Scientist: The target is an ArsR family transcriptional regulator from Serinibacter salmoneus: MVVCVDDETGIAQAAELFKVLGSPGRLSLLILIDRAPTTVSALVETTGLSQPLVSQYLRTLRQAGLVEADRQGRSVLYRVVDTHVTHVVADALDHVREGHAHHETVSTPEGDPR

The starting design is a 67-residue minibinder: PESIEEEIERAFRRFMRLVRRRVRRRPGISEERIRSAARLAAELYVENGGPMNEESAVRKGIEFLLQ

Backbone model:
Amino acid sequence: MVVCVDDETGIAQAAELFKVLGSPGRLSLLILIDRAPTTVSALVETTGLSQPLVSQYLRTLRQAGLVEADRQGRSVLYRVVDTHVTHVVADALDHVREGHAHHETVSTPEGDPR
Amino acid sequence: PESIEEEIERAFRRFMRLVRRRVRRRPGISEERIRSAARLAAELYVENGGPMNEESAVRKGIEFLLQ
Repeated sequence: MVVCVDDETGIAQAAELFKVLGSPGRLSLLILIDRAPTTVSALVETTGLSQPLVSQYLRTLRQAGLVEADRQGRSVLYRVVDTHVTHVVADALDHVREGHAHHETVSTPEGDPR
Repeated sequence: PESIEEEIERAFRRFMRLVRRRVRRRPGISEERIRSAARLAAELYVENGGPMNEESAVRKGIEFLLQ
């Protein structure tokens, strides 16, 4: 892959984004929030991560511009800001699952190709 | 109306004083780590929606980030 020197700022920003996403915990939270806006309590319950760790991960996601927090009644709800990034994440997950599926189903051909 | 970020910042400024008091006699804790503990405590407090009191939030922030 040839990196274009003219787009150094965009590449640096994308690299930082991938560093943020390169944490299984943060990635899991982003995926869960993408399904529906949710609270820290619900994220803690679903993931089993400690509340302080979830809050730390949410700060990193918030500072990266991937999620926002809004007060709704007494609750604070996190939601995804930009669907472009969640589409990238979804594609990465599909890629990994296709690799596992292909590996499991195509181990030795029987000699009758389709 | 105050945004979540403004709520966190307001709590953070208050919690800086509480964290400093709690770690006053502990040597070697950098200012950056004190700030990180106070910010985490502020986030825990605001995100919990009111059931968590300030002392519990500060304690949790200290325990998680400072020991």

How does it sit?

Colleague: Its three helices meet a patch of target helices and strands. The binder's first helix lies against the strand residues Ala69 to Arg71 and Val76. Its second offers acidic side chains to the target's Arg59 and Arg62, and its third rests on the target's Pro52, Leu53 and Gln56. All structures and outcomes here are model predictions, so experiments could tell a different story.

Scientist: In the binder's second helix, what happens with arginine 39 to lysine and glutamate 47 to glutamine?

Colleague: That design scores far below the start, with no reliable pose. Originally, Arg39 lies against the target's Arg59, while Glu47 touches the target's Val40 and Tyr78, hydrogen bonds to Ser55 and Tyr78, and forms a salt bridge with Arg62. Glutamine lacks the charge for that bridge, a plausible cause, though the lysine may contribute.

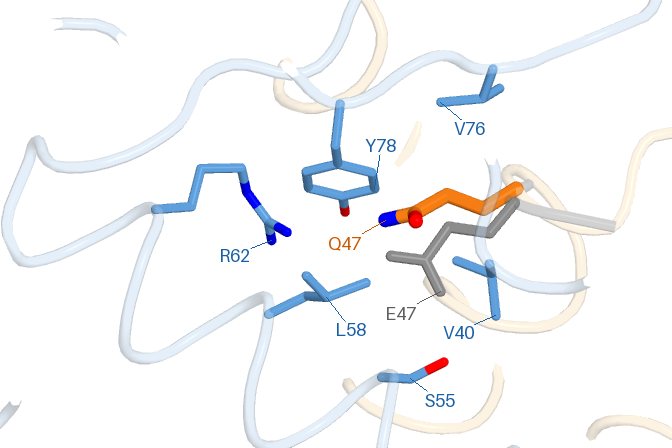
Glutamate 47 to glutamine, laid onto the earlier pose near target Ser55, Arg62 and Tyr78, with the old side chain gray, the new one orange and target residues blue. In every panel, a dashed line is a polar contact in that particular model; the text follows the consensus of the predictions, so the two can differ.

Scientist: And glutamate 47 to phenylalanine, with glycine 49 to tryptophan in the following loop?

Colleague: This also scores far below the start, and its placement is uncertain. Phenylalanine cannot reproduce the glutamate's polar bonds. Gly49 only grazes the target's Arg71 and Arg74, and tryptophan adds bulk while restricting the loop. Either swap could be responsible.

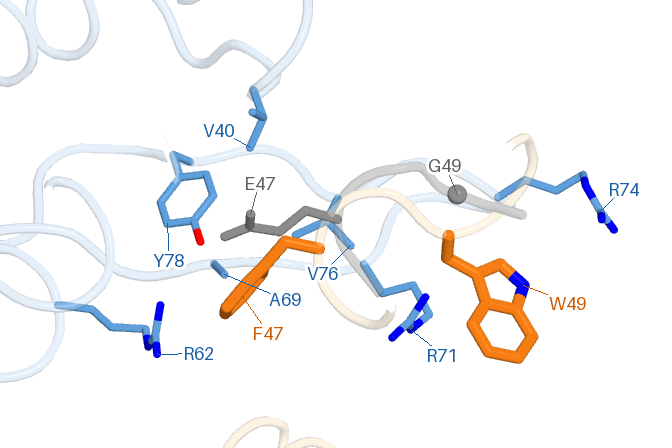
Glutamate 47 to phenylalanine and glycine 49 to tryptophan, with target Arg62, Arg71, Arg74 and Tyr78.

Scientist: What about isoleucine 4 to valine, in the first helix?

Colleague: It scores above the start and becomes the incumbent, the design to beat. Valine covers the same target residues as isoleucine: Ala69, Asp70, Arg71 and Val76. A smaller branched side chain may fit these strands more comfortably, but the contacts themselves don't explain the gain.

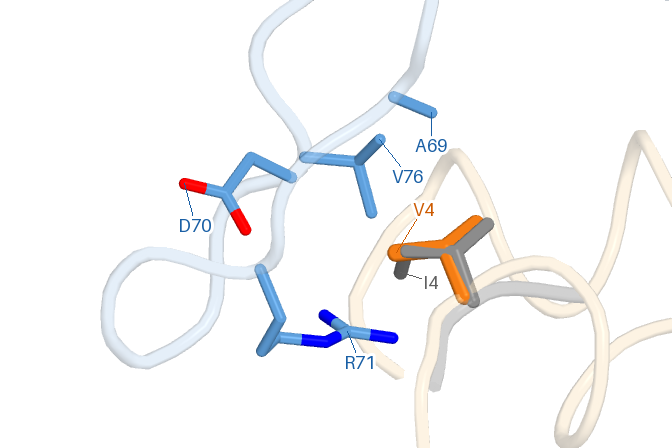
Isoleucine 4 to valine beside target Ala69, Asp70, Arg71 and Val76.

Scientist: Suppose we take glutamate 5 to arginine in that helix, and leucine 40 to glutamine in the second?

Colleague: The pair falls far below the incumbent, without a dependable pose. Glu5 normally pairs with the target's Arg62, so arginine would bring like charges together. Leu40 rests on the target's Pro52, whose nonpolar ring probably suits glutamine less. Their effects can't be separated.

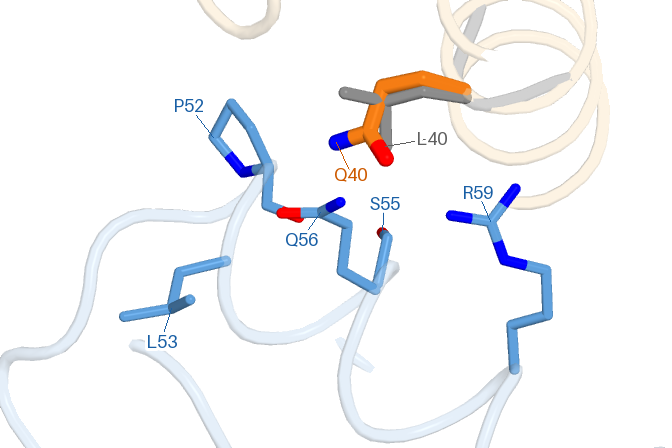
Leucine 40 to glutamine, laid onto the earlier pose near target Pro52, Leu53 and Gln56.

Scientist: How do valine 46 to tryptophan and glutamate 47 to serine fare, side by side in the second helix?

Colleague: Far below the incumbent, and the complex is too uncertain to interpret. Val46 hydrogen bonds to the target's Arg71 through its backbone, which tryptophan could also do, though its bulk might interfere. Serine is uncharged and probably too short to reach Glu47's partners.

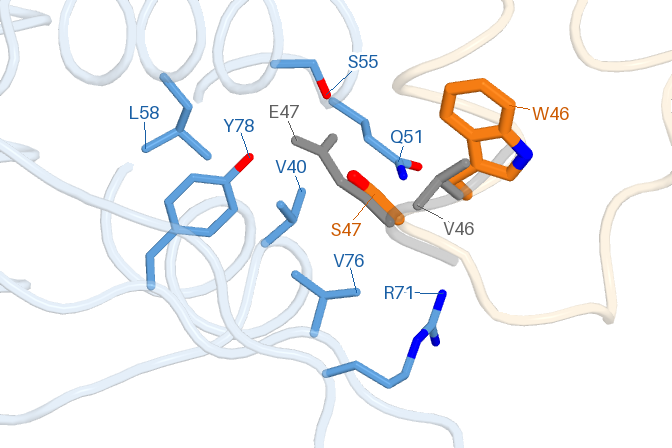
Valine 46 to tryptophan and glutamate 47 to serine, laid onto the earlier pose near target Ser55, Arg71 and Tyr78.

Scientist: In the same helix, what about arginine 33 to alanine with glutamate 43 to aspartate?

Colleague: This design scores above the incumbent, so both swaps carry forward. Position 33 has no lasting target contact either way. Asp43 keeps the glutamate's salt bridges to the target's Arg59 and Arg62, while giving up its packing against Arg59. The shorter acid may hold its charge more firmly in place, or helix-friendly alanine may help the fold.

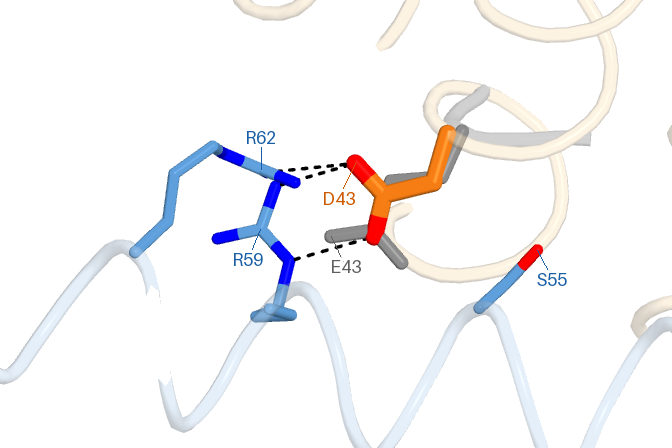
Glutamate 43 to aspartate with target Ser55, Arg59 and Arg62.

Scientist: And isoleucine 62 to valine, in the binder's third helix?

Colleague: It scores about level with the incumbent, which stays. Neither side chain steadily touches the target, so trimming a methyl group seems to matter little here.

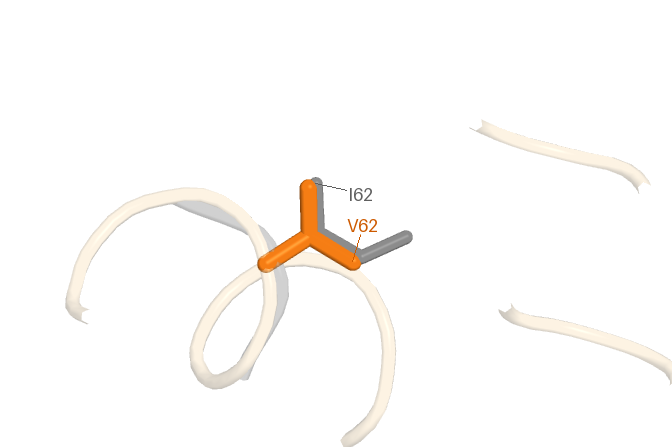
Isoleucine 62 to valine, with no target residue near enough to draw.

Scientist: What follows from isoleucine 8 to lysine in the first helix, plus methionine 52 to tyrosine in a binder loop?

Colleague: The design lands far below the incumbent, with no trustworthy pose. Ile8 only brushes the target's Arg59 and Arg62, and Met52 its Gln51. Lysine would put positive charge beside those arginines, but either swap might also disturb the binder's own packing.

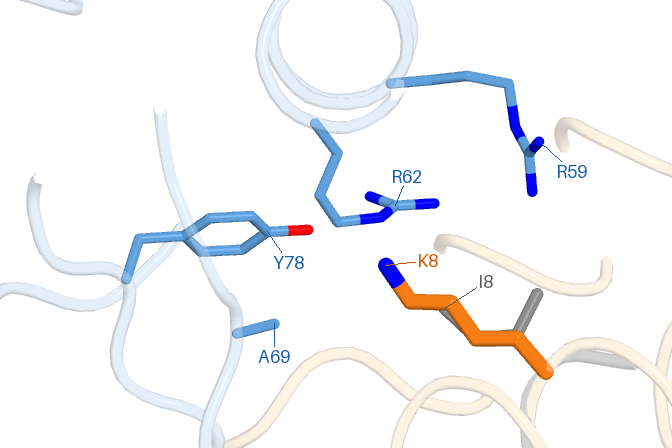
Isoleucine 8 to lysine, laid onto the earlier pose near target Arg59 and Arg62.

Scientist: How about lysine 60 to methionine and glycine 61 to alanine, in the third helix?

Colleague: Together they score above the incumbent and replace it. Lys60 has no steady partner on the target, whereas Met60 settles against Pro52, adding nonpolar cover to that ring. Position 61 stays clear of the target, but alanine generally stabilizes a helix better than glycine. Both could contribute.

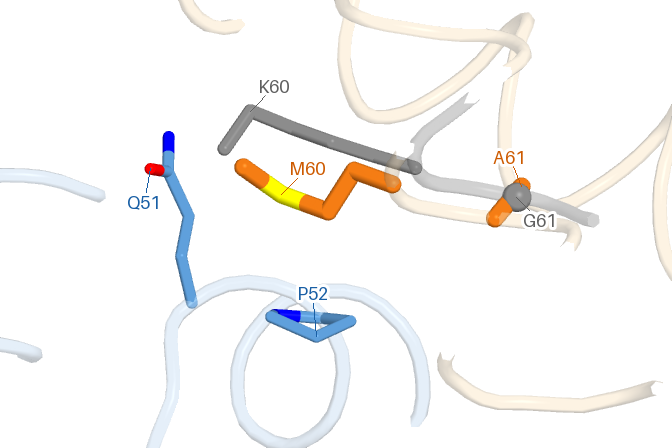
Lysine 60 to methionine and glycine 61 to alanine, near target Gln51 and Pro52.

Scientist: What of glutamate 5 to tyrosine, with asparagine 48 to serine at the end of the second helix?

Colleague: That comes out roughly even with the incumbent and isn't kept. Tyr5 trades the salt bridge with the target's Arg62 for packing against Arg62, Glu68 and Ala69, plus a hydrogen bond to Ala69's backbone. Ser48 loses the asparagine's hydrogen bond to the target's Gln51, and the binder's Asp43 and Glu47 also lose their bridges to Arg62. The new contacts may just offset the losses.

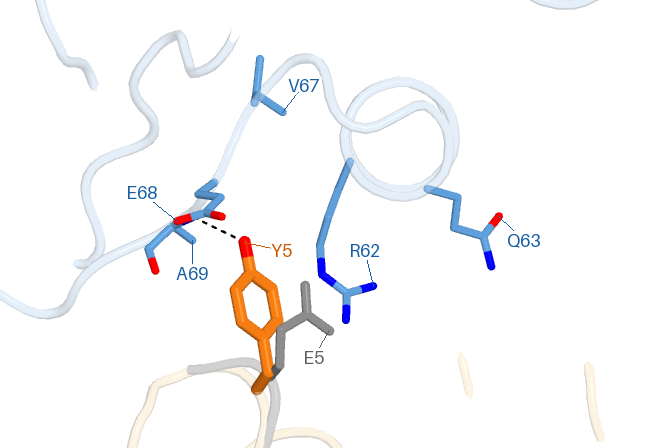
Glutamate 5 to tyrosine with target Arg62, Glu68 and Ala69.

Scientist: And glutamate 47 to aspartate, with phenylalanine 64 to leucine in the third helix?

Colleague: This combination scores far below the incumbent. Asp47 retains the contacts with the target's Val40, Ser55 and Tyr78, but loses the bridge to Arg62, presumably for lack of reach. Leu64 keeps the target's Pro52 while letting go of Leu53 and Gln56. The binder's Leu40, Asp43 and Leu44 gain packing, evidently too little to compensate.

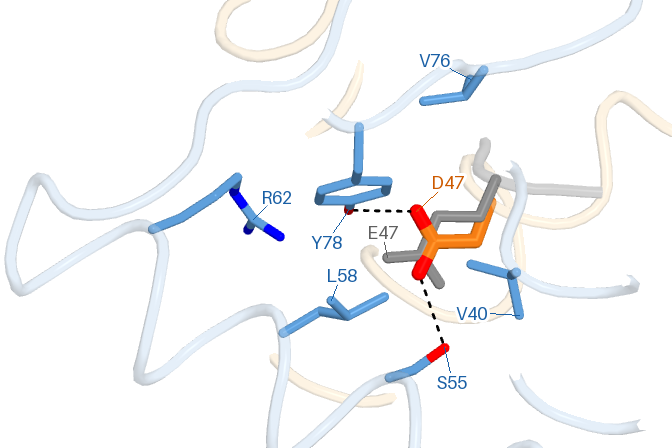
Glutamate 47 to aspartate with target Val40, Ser55, Arg62 and Tyr78.

Scientist: What does leucine 40 to threonine do alone?

Colleague: It puts the design below the incumbent. Threonine still touches the target's Pro52, and the binder's Leu44 now does too. My inference is that a smaller, partly polar side chain covers the proline less well.

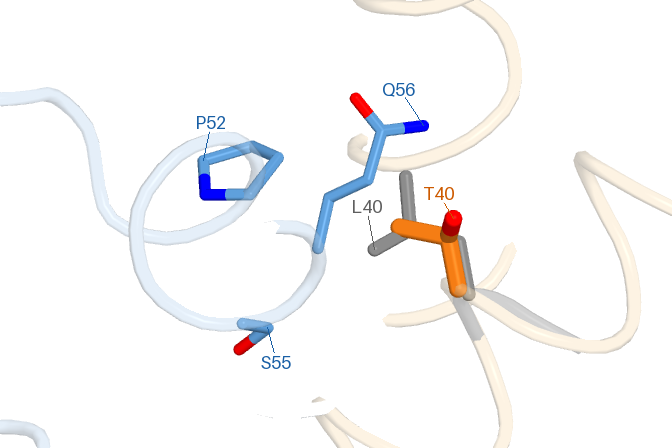
Leucine 40 to threonine beside target Pro52, Ser55 and Gln56.

Scientist: And phenylalanine 64 to leucine by itself?

Colleague: That scores below the incumbent, though by less than when paired with Asp47, suggesting the aspartate carries its own cost. Leu64 touches the target's Pro52 and Gln56 but misses Leu53. The binder's Leu40 moves from Pro52 to Ser55 and Gln56, while Leu44 picks up Pro52. Leucine seems unable to span what the aromatic ring covers.

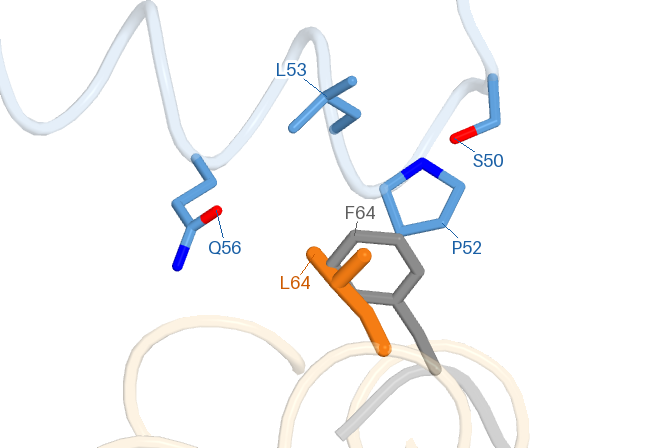
Phenylalanine 64 to leucine beside target Pro52, Leu53 and Gln56.

Scientist: What about valine 4 to glutamate, with leucine 65 to isoleucine in the third helix?

Colleague: The result is far below the incumbent, with no convincing pose. Glutamate would bring a charge into Val4's seat against the target's Ala69, Asp70, Arg71 and Val76, where burying it may be costly. Leu65 only skims the target's Gln56, but isoleucine suits helices less well and could share the blame.

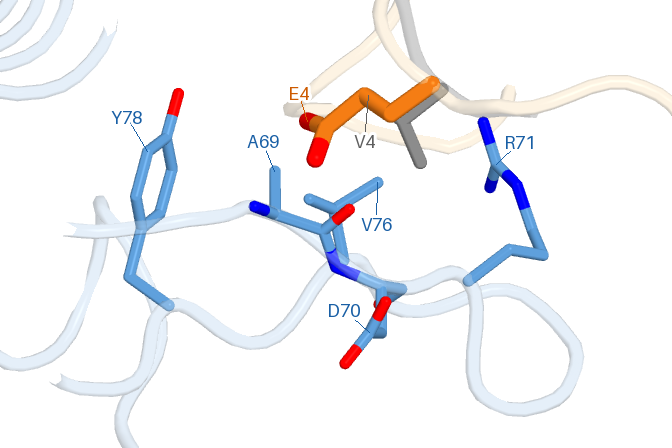
Valine 4 to glutamate, laid onto the earlier pose near target Ala69, Asp70, Arg71 and Val76.

Scientist: How does phenylalanine 64 to methionine compare?

Colleague: It scores below the incumbent. Methionine reaches the same target residues, Pro52, Leu53 and Gln56, and the binder's Leu40 and Leu44 even gain contacts. Reach alone therefore can't explain the preference. A broad, rigid ring probably fits better than either methionine or leucine.

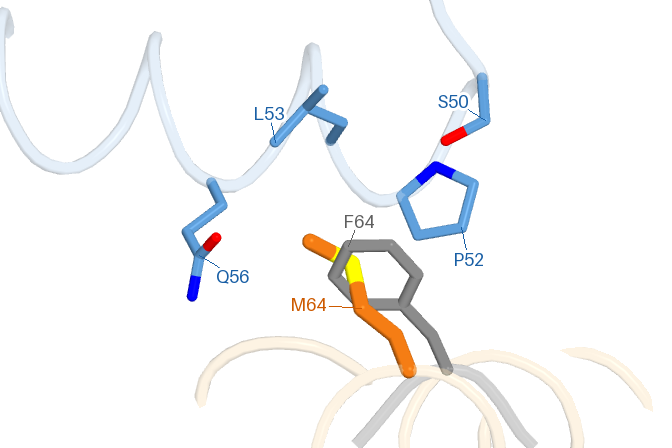
Phenylalanine 64 to methionine beside target Pro52, Leu53 and Gln56.

Scientist: And arginine 39 to leucine together with phenylalanine 64 to leucine?

Colleague: That design drops far below the incumbent, and the binder shifts on the target. Leu39 still lies against the target's Arg59 and removes a close pairing of like charges, but Leu64 holds only Pro52. Since Leu64 alone costs less, the swap at 39 appears to add harm, for reasons its contacts don't reveal.

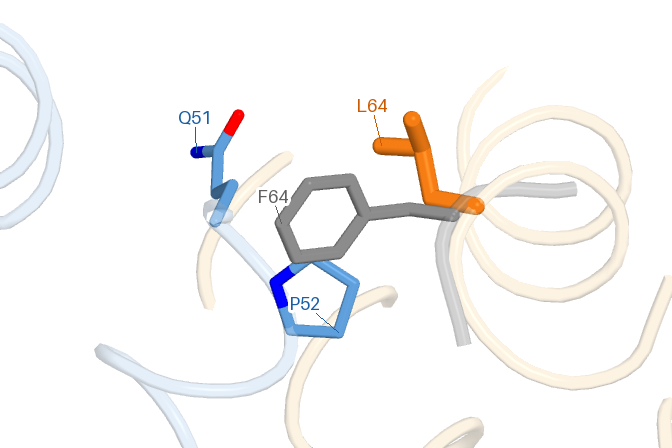
Phenylalanine 64 to leucine near target Gln51 and Pro52, with the old binder laid onto the new pose.

Scientist: Which design comes out best overall?

Colleague: The one carrying Val4, Ala33, Asp43, Met60 and Ala61. It scores far above the start, with a confidently predicted interface: PESVEEEIERAFRRFMRLVRRRVRRRPGISEEAIRSAARLAADLYVENGGPMNEESAVRMAIEFLLQ

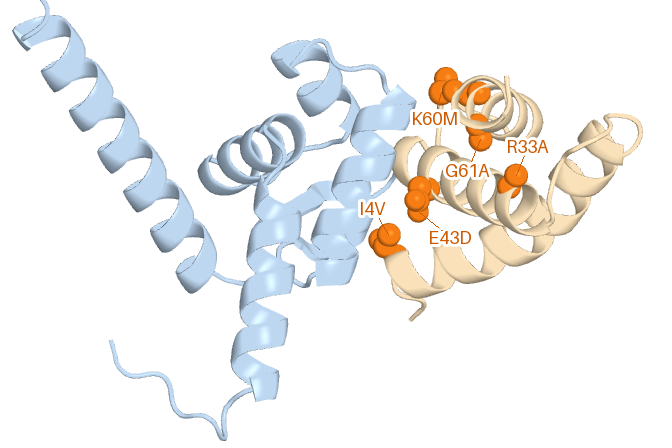
The whole final complex, with the target pale blue, the binder pale orange and side chains that differ from the start as orange spheres.

Scientist: So what does this target want from a binder?

Colleague: The predictions favor a compact nonpolar side chain, valine, at binder position 4 against the target's strands. Facing the target's Arg59 and Arg62, they favor acids: aspartate at 43 and the longer glutamate at 47, which also bonds to Ser55 and Tyr78. Every design replacing Glu47 scores far lower, though each includes another swap. Position 5 seems more flexible, accepting glutamate or, in one paired design, tyrosine.

Around the target's Pro52, they favor nonpolar cover from leucine at 40, phenylalanine at 64 and probably methionine at 60. They argue against shrinking Leu40 or giving up Phe64's ring. More tentatively, since the evidence comes from paired swaps, they argue against a charge at 4, leucine at 39, and new positive charges at 5 or 8 beside the target's arginines.